# Antibody Fv mutations at the interface with a DUF1330 protein

The starting design was an antibody Fv modelled against a DUF1330 domain-containing protein from Alphaproteobacteria, sitting across a mostly helical surface and the strands beside it. All structures and binding outcomes here were computed, not measured.

Target sequence: MSFVLVDILPLKPGATLEEAVAYFDGLKPVFERHGLQRLDQPLRAEKALRGAVPANLVNLFQTADPESSLKGMSEDPEYQSQMARRDQLFDLEQATILLTARMS

Starting design: VH: QVQLVQSGAEVKKPGASVKVSCKASGYTFTNYDIHWVRQAPGQGLEWMGYIKPHNGETKYHQNFKDRVTMTRDTSISTAYMELSRLRSDDTAVYYCARDADTWIGPYGMDYWGQGTTVTVSS VL: DIVMSQSPSSLSASVGDRVTITCKSSQSTSSNNGISIIVAWYQQKPGKSPKLLIYWNDKLESGVPDRFSGSGSGTDFTLTISSLQPEDFATYYCQQGYGGATFGQGTKLEIK

Here is the predicted structure of the unmutated complex.
Amino acid sequence: MSFVLVDILPLKPGATLEEAVAYFDGLKPVFERHGLQRLDQPLRAEKALRGAVPANLVNLFQTADPESSLKGMSEDPEYQSQMARRDQLFDLEQATILLTARMS
Amino acid sequence: QVQLVQSGAEVKKPGASVKVSCKASGYTFTNYDIHWVRQAPGQGLEWMGYIKPHNGETKYHQNFKDRVTMTRDTSISTAYMELSRLRSDDTAVYYCARDADTWIGPYGMDYWGQGTTVTVSS
Amino acid sequence: DIVMSQSPSSLSASVGDRVTITCKSSQSTSSNNGISIIVAWYQQKPGKSPKLLIYWNDKLESGVPDRFSGSGSGTDFTLTISSLQPEDFATYYCQQGYGGATFGQGTKLEIK
């Protein structure tokens, strides 16, 4: 079964979308070795058409084994070296992150 | 081998403060959150808060936020929890535990310290 | 604030029995649209620190016997011990990690 991780990420004050995209681009080898593949270009939230979800950047990652992918990411020294940068850029307290499955 | 070693037992009077230490070894201290969890005699586990060692960011449970301070010293891989204005119902075993710092939230506390008994009595 | 309600608060069982402990989260979370939260389960013996058994609702921590299993989604979660062993008599806690950590009140499993 194929899963899609949906990251709906608001940025910290002073952080830019360019910096946020660069953060994810720099981590691409890490995502890939843990089975996460970005489905599309990163998406910029343009308008809130309904609801009040805080968002600036939206990423979609496909994985066949989400628990293994996320555990592998969390234990990876290269990901860990970037956690301070992550926390400078993203307001994870306000983020919405969903694990979704493709419907047949 | 991952290990969390806590400071020894404390006996305090009401109104005093206690500072418990938690020294980490066997892993990179700044890569994992440190949670503090207490357990009163015969009672369940009560989460107090966490600290992120890499930047010092904390989150406290509302029941403790006016009395607890969590700090760390990354040079000696040690986290600290200080609880002030102690009451007799603060008598408990205080644990530190680590959890992976992930963008999806806590994963599960895989390693725990041995616990520190704090007794508050007049 | 999320509340985790465990049931039962205690139970007696014999070696070889199948045991089920349940945990229910309150509906005050941002995930109250029916999406499952992430739950961990812990075992604690008297005088000892808690030990992680199950994470991510149903994943077995390394070194934990496969007679332990977790299940559940939404607000309802279950820890099952398929055939009790003498070393399994302990107190068990569920824990959710959204917005911090919240433990259930515990379930004491005693020998019959």

Numbering runs sequentially along each chain. Binder residues are marked VH or VL, and all others belong to the target.

At the centre, CDR-H3 laid VH Trp103 and VH Ile104 against target Leu70 and Ile97, while VH Asp101 formed a salt bridge with Arg86. On one flank, CDR-H1 reached Gln80 and CDR-H2 met Met83, Ala84, Asp87 and Glu93. On the other, VL Tyr55, VL Trp56 and VL Lys59 gathered around Glu67.

## The two flanks

Round 1 put valine in place of VH Tyr107 and histidine in place of VL Trp56, which, according to the structural model, decreased binding. The tyrosine had rested on target Lys71 and the tryptophan on Glu67 and Leu70. Smaller side chains may have covered this helix less well, but the variant could not be placed reliably. The start remained the working design.

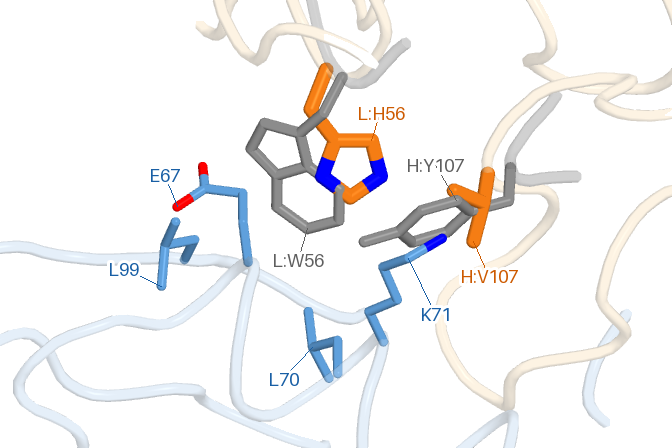
Valine in place of VH Tyr107 and histidine in place of VL Trp56, with old side chains gray, new ones orange, and target Glu67, Leu70, Lys71 and Leu99 blue. Dashes in these pictures mark polar contacts in a single prediction; the text counts only contacts that most of the models share.

In round 2, with lysine in place of VH Asn55 and arginine in place of VH Lys59, predicted affinity came out behind the working design. The asparagine had only grazed target Asp87, whereas VH Lys59 had formed a salt bridge with Glu93. Both new residues could in principle pair with acids, but no dependable pose emerged to explain the loss.

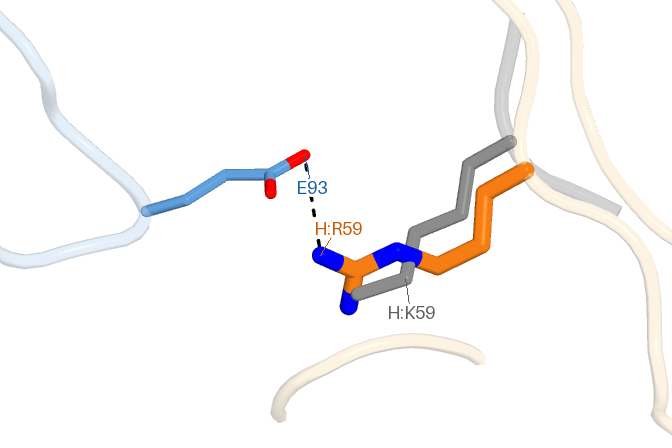
Arginine in place of VH Lys59, beside target Glu93.

Round 3 tried tyrosine in place of VH His54 and serine in place of VH Asp99, and neither variant nor working design was clearly the better predicted binder. Like histidine, tyrosine lay against target Met83 and Ala84 and hydrogen-bonded to Asp87, suggesting that either polar ring fitted there. VH position 99 had no lasting target contact in either form. The working design stayed unchanged.

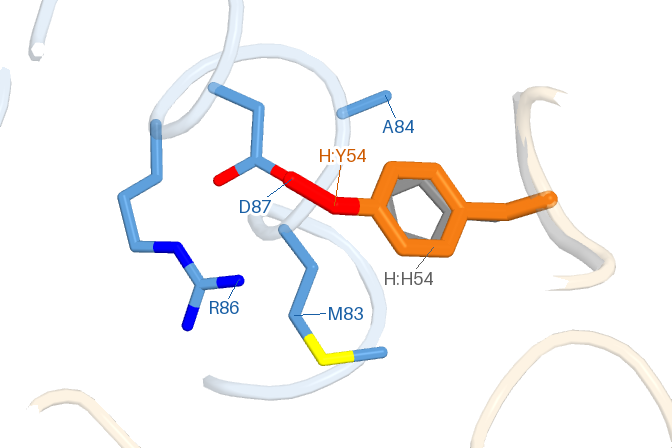
Tyrosine in place of VH His54, near target Met83, Ala84, Arg86 and Asp87.

## The tip of CDR-H3

In round 4, phenylalanine in place of VH Asp101 and tyrosine in place of VH Trp103 were together predicted to be highly beneficial for binding. The aspartate had paired with target Arg86, but close to the like charge of Asp87. Phenylalanine lay instead against Leu70 and Lys71, whose hydrocarbon portions suit a nonpolar ring. Tyrosine kept the tryptophan's contacts with Leu92 and Ile97, gave up Leu70, Met73 and Tyr79, and added packing against Arg86 and a hydrogen bond to Asp7.

Elsewhere, VH Thr102 gained a backbone hydrogen bond to Ser74, VH Tyr32 a hydrogen bond to Gln80, and VH Glu57 a salt bridge with Lys12, while VH Tyr107 left Lys71. The loop appeared to have reseated, though neither mutation could be credited alone. Both entered the working design.

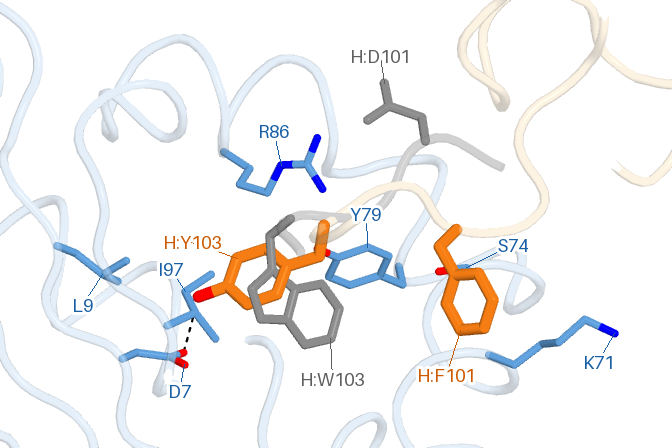
Phenylalanine in place of VH Asp101 and tyrosine in place of VH Trp103, among target residues including Asp7, Lys71, Arg86 and Ile97.

Round 5 examined asparagine in place of VH His54 with proline in place of VH Thr102, and the result was a loss of predicted binding relative to the working design. Asparagine kept the hydrogen bond to target Asp87 but no longer covered Met83 and Ala84. The threonine had hydrogen-bonded to Ser74 and Arg86 and nestled against Tyr79 and Met83. Proline, which has neither a hydroxyl nor a backbone NH, retained only packing against Ser74. Both mutations were dropped.

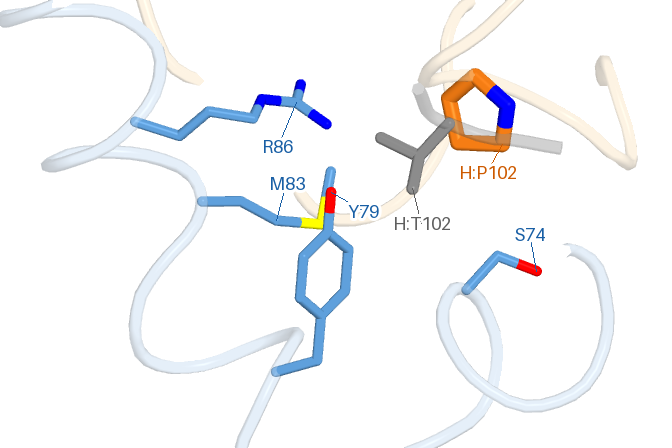
Proline in place of VH Thr102, with target Ser74, Tyr79, Met83 and Arg86.

Round 6 combined proline in place of VH Thr102 with tryptophan in place of VH Tyr103, which in the model greatly decreased binding. Proline only brushed target Ser74. Tryptophan reached Leu70 and Ile97 but lacked the tyrosine's bond to Asp7, and VH Ile104 slipped off Ile97. Losing hydrogen bonds at two adjacent positions probably loosened the loop, and the pair was set aside.

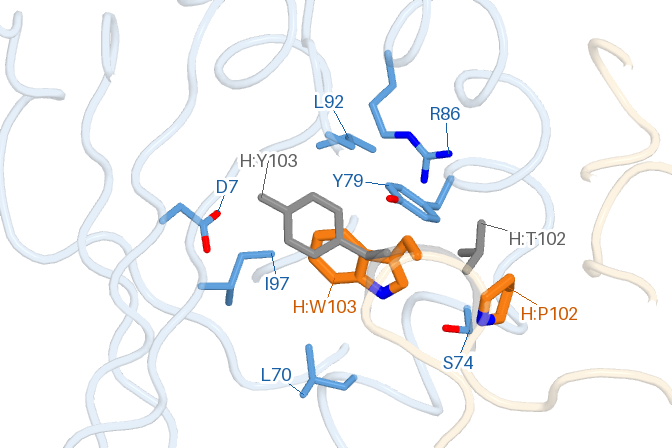
Proline in place of VH Thr102 and tryptophan in place of VH Tyr103, near target Asp7, Leu70, Ser74 and Ile97.

With lysine in place of VH Tyr103 and threonine in place of VH Ile104, the computed affinity in round 7 fell behind the working design. Lysine formed a salt bridge with target Asp7 and still met Ile97, but lost the ring's contacts with Arg86 and Leu92. The smaller, more polar threonine scarcely reached Leu70 and Ile97. The new charge pair apparently did not repay the lost packing.

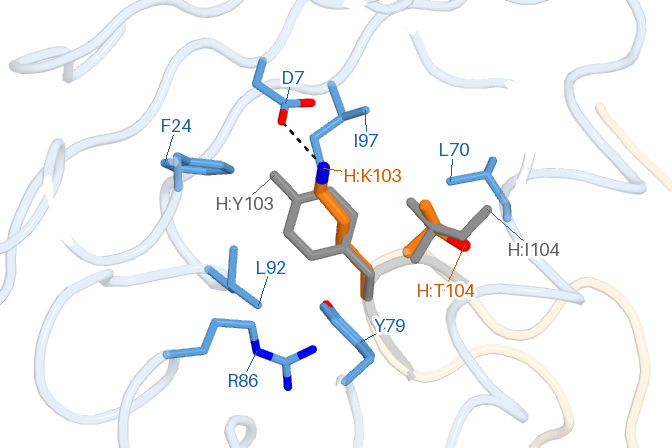
Lysine in place of VH Tyr103 and threonine in place of VH Ile104, near target Asp7, Leu70, Arg86, Leu92 and Ile97.

## The rim and its neighbours in CDR-H3

Round 8 placed glutamine in place of VH Glu57 and phenylalanine in place of VL Tyr55, and the better predicted binder was the working design, by a wide margin. Glutamine gave up the salt bridge with target Lys12. Phenylalanine, at a framework position, still lay against Glu67 and Lys71 but had no hydroxyl to bond with them. The salt bridge from VH Lys59 to Glu93 also disappeared, suggesting that similar shapes could not substitute for these polar groups.

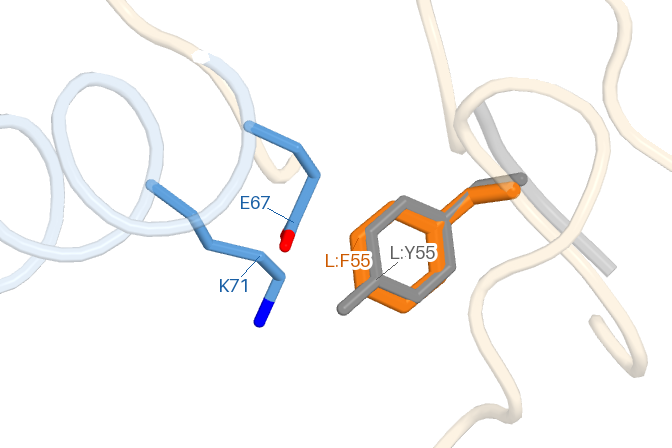
Phenylalanine in place of VL Tyr55, beside target Glu67 and Lys71.

In round 9, proline in place of VH Thr102 with asparagine in place of VL Trp56 was predicted to be strongly detrimental to binding. The mutations removed the threonine that bonded to target Ser74 and Arg86 and the broad ring that covered Glu67 and Leu70. The variant's position was too uncertain to assign new contacts, and it was not kept.

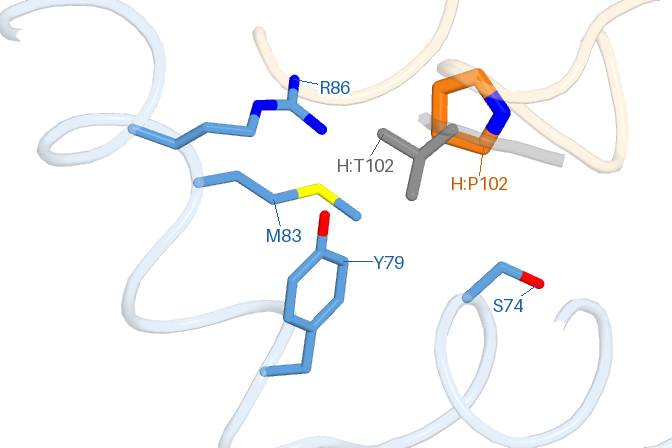
Proline in place of VH Thr102, shown with target Ser74, Tyr79, Met83 and Arg86.

Round 10 tested methionine in place of VH Tyr32 and phenylalanine in place of VH Thr102, giving a large loss in modelled binding against the working design. Methionine lost the hydrogen bond to target Gln80 and only skimmed Ser74 and Glu75. Phenylalanine touched Ser74, Tyr79 and Arg86 but made neither of the threonine's hydrogen bonds. VH Tyr50 and VH Lys59 also lost their bonds to Glu93, perhaps because the added bulk shifted the binder.

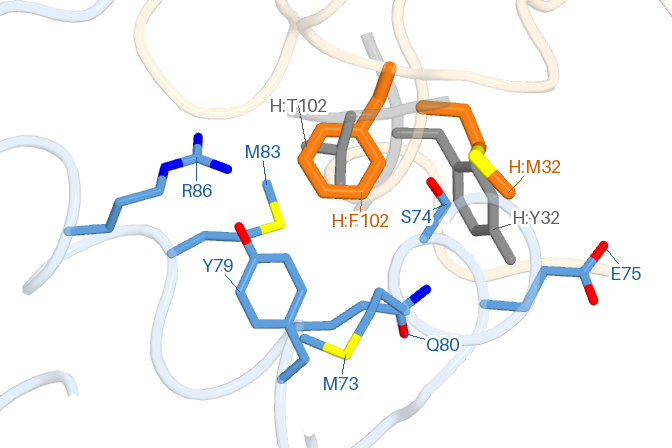
Methionine in place of VH Tyr32 and phenylalanine in place of VH Thr102, near target Ser74, Glu75, Tyr79, Gln80 and Arg86.

## VH position 101 and the target helices

Round 11 put aspartate in place of VH Phe101 and proline in place of VH Thr102, and by the model's account binding decreased sharply. Aspartate left target Leu70 and Lys71 for Met83 and Arg86, again close to the negative Asp87, while proline made only glancing contact with Arg86. The restored salt bridge to Arg86 seemed a poor exchange for the ring's packing and the threonine's bonds. Neither mutation was retained.

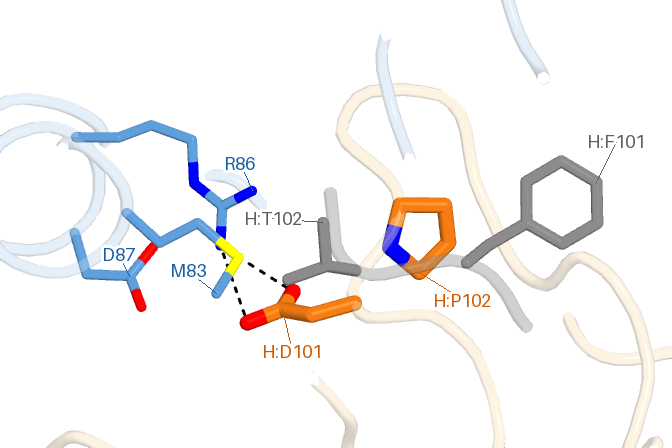
Aspartate in place of VH Phe101 and proline in place of VH Thr102, with the old binder laid onto the new pose beside target Met83, Arg86 and Asp87.

In round 12, with tyrosine in place of VH His54 and asparagine in place of VH Phe101, predicted affinity came out far behind the working design. Tyrosine still bonded to target Asp87 but lost Met83. Asparagine, like aspartate, turned from Leu70 and Lys71 to Met83 and Arg86, and VH Thr102 lost its backbone bond to Ser74. Since asparagine is neutral, repulsion from Asp87 was probably not the only drawback of a small polar residue here.

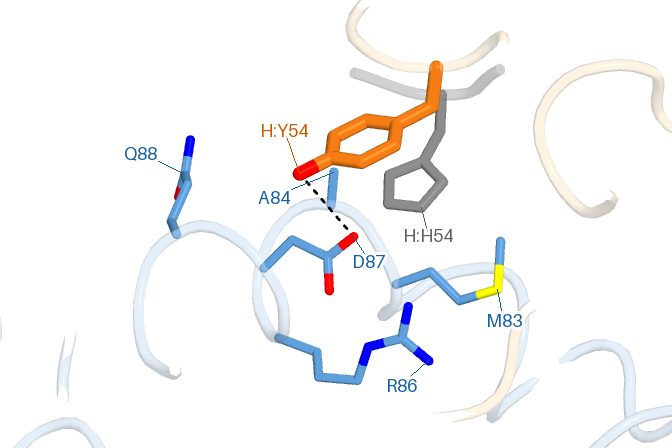
Tyrosine in place of VH His54, with target Met83, Ala84, Arg86, Asp87 and Gln88.

Round 13 tried tyrosine in place of VH Phe101 and lysine in place of VL Trp56, and the working design was by far the better predicted binder. Both original rings had leaned on target Leu70, so more polar replacements may have suited that patch poorly, even with Glu67 available to the lysine. No trustworthy pose was obtained to check this.

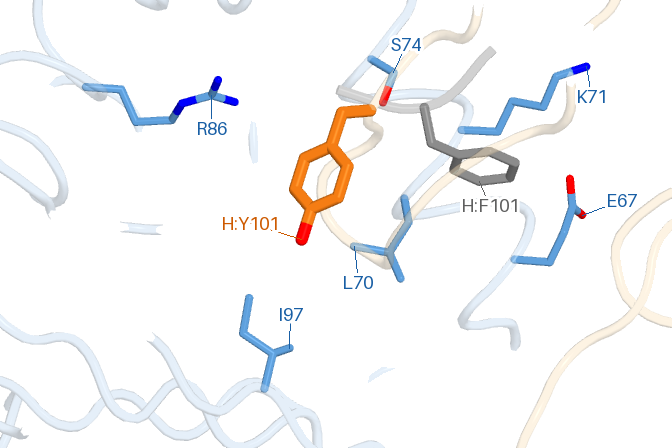
Tyrosine in place of VH Phe101, with the variant laid onto the earlier design's pose near target Glu67, Leu70, Lys71 and Ser74.

## CDR-H3 and the outlying loops

In round 14, leucine in place of VH Phe29 with valine in place of VH Ile104 was predicted to benefit binding. VH position 29 had no steady contact with the target before or after. Valine, one carbon smaller but still nonpolar, kept Ile97 and let go of Leu70. These contacts did not explain the gain. Both mutations were carried forward.

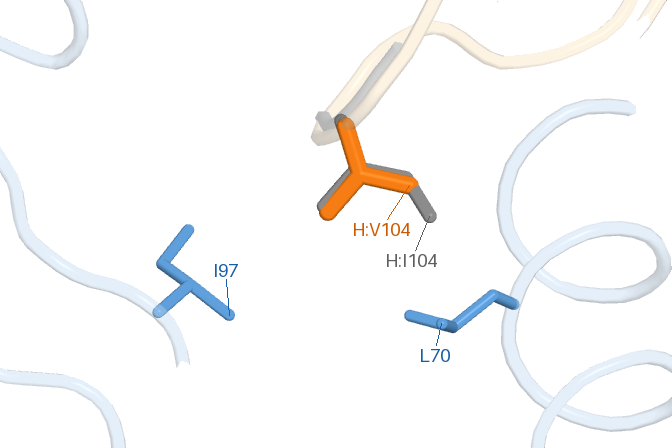
Valine in place of VH Ile104, beside target Leu70 and Ile97.

Round 15 examined leucine in place of VH Tyr107 and asparagine in place of VL Gly34, and the result was a gain in computed binding over the working design. Neither position held a lasting target contact in either form. However, VH Val104 now reached Leu70 and VL Trp56 added Pro66, so the effect may have come indirectly through nearby packing. Both mutations joined the working design.

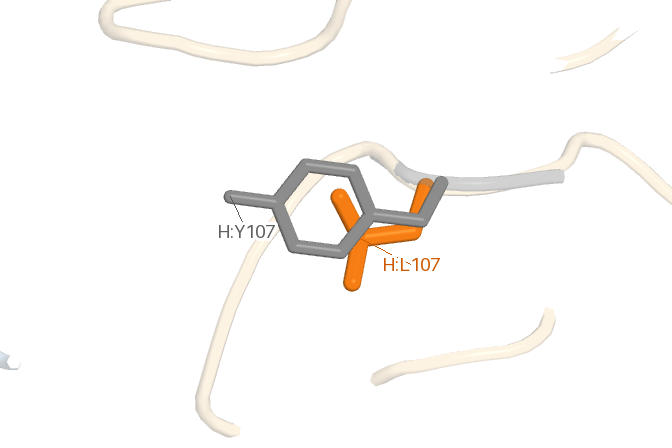
Leucine in place of VH Tyr107, with no target residue close enough to be drawn.

Round 16 put proline in place of VH Thr102 and tryptophan in place of VH Tyr103 in this updated design, which greatly decreased modelled binding. Proline kept only packing against target Ser74. Tryptophan contacted Tyr79, Arg86, Leu92 and Ile97 but made no bond to Asp7, and VH Val104 lost Leu70. As in round 6, the larger ring apparently could not offset the missing hydrogen bonds, and the pair was dropped.

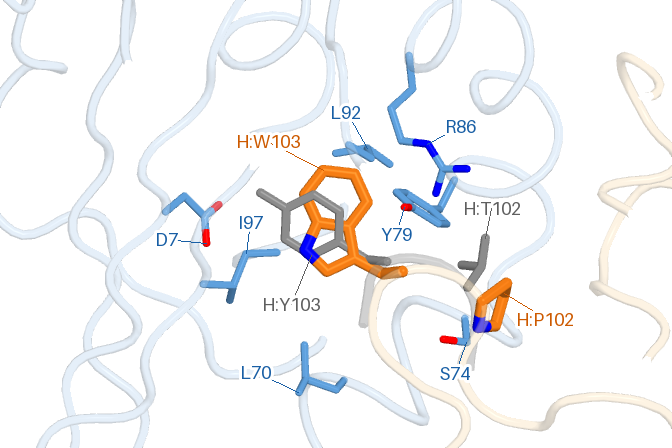
Proline in place of VH Thr102 and tryptophan in place of VH Tyr103, near target Asp7, Ser74, Tyr79, Arg86, Leu92 and Ile97.

## The interface as a whole

The best design overall was the working design from round 15, which carried the mutations of rounds 4, 14 and 15. It had a confidently modelled interface and was predicted to bind far better than the start.

Final design: VH: QVQLVQSGAEVKKPGASVKVSCKASGYTLTNYDIHWVRQAPGQGLEWMGYIKPHNGETKYHQNFKDRVTMTRDTSISTAYMELSRLRSDDTAVYYCARDAFTYVGPLGMDYWGQGTTVTVSS VL: DIVMSQSPSSLSASVGDRVTITCKSSQSTSSNNNISIIVAWYQQKPGKSPKLLIYWNDKLESGVPDRFSGSGSGTDFTLTISSLQPEDFATYYCQQGYGGATFGQGTKLEIK

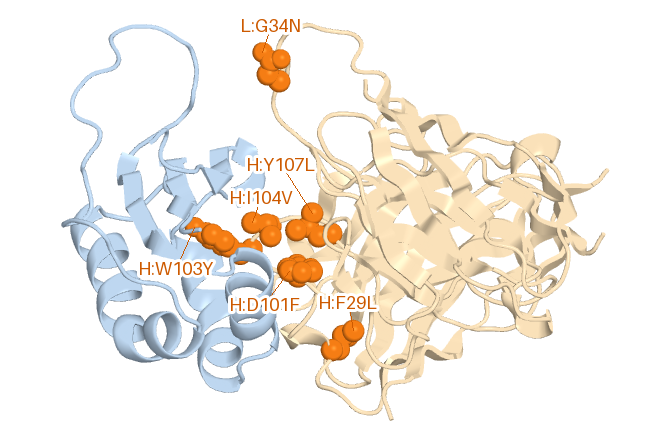
The whole final complex, with the target pale blue, the binder pale orange and the side chains that differ from the start as orange spheres.

At the centre, the predictions favored a CDR-H3 that combined nonpolar packing with well-placed hydrogen bonds. That meant phenylalanine at VH 101 against target Leu70 and Lys71, threonine at VH 102 bonding to Ser74 and Arg86, tyrosine at VH 103 reaching Asp7, and a compact nonpolar residue such as valine at VH 104 against Ile97.

Around the rim, they favored tyrosines at VH 32 and VL 55 for Gln80 and Glu67, a polar ring at VH 54 for Met83, Ala84 and Asp87, and tryptophan at VL 56 over Pro66, Glu67 and Leu70. Complementary charges at VH 57 and VH 59 met Lys12 and Glu93.

The predictions disfavored variants with proline or phenylalanine at VH 102, small polar residues at VH 101, tryptophan or lysine at VH 103, smaller polar residues at VL 56, or a rim stripped of its bonding groups. Because every mutation came paired with another, these preferences for single positions remain inferences.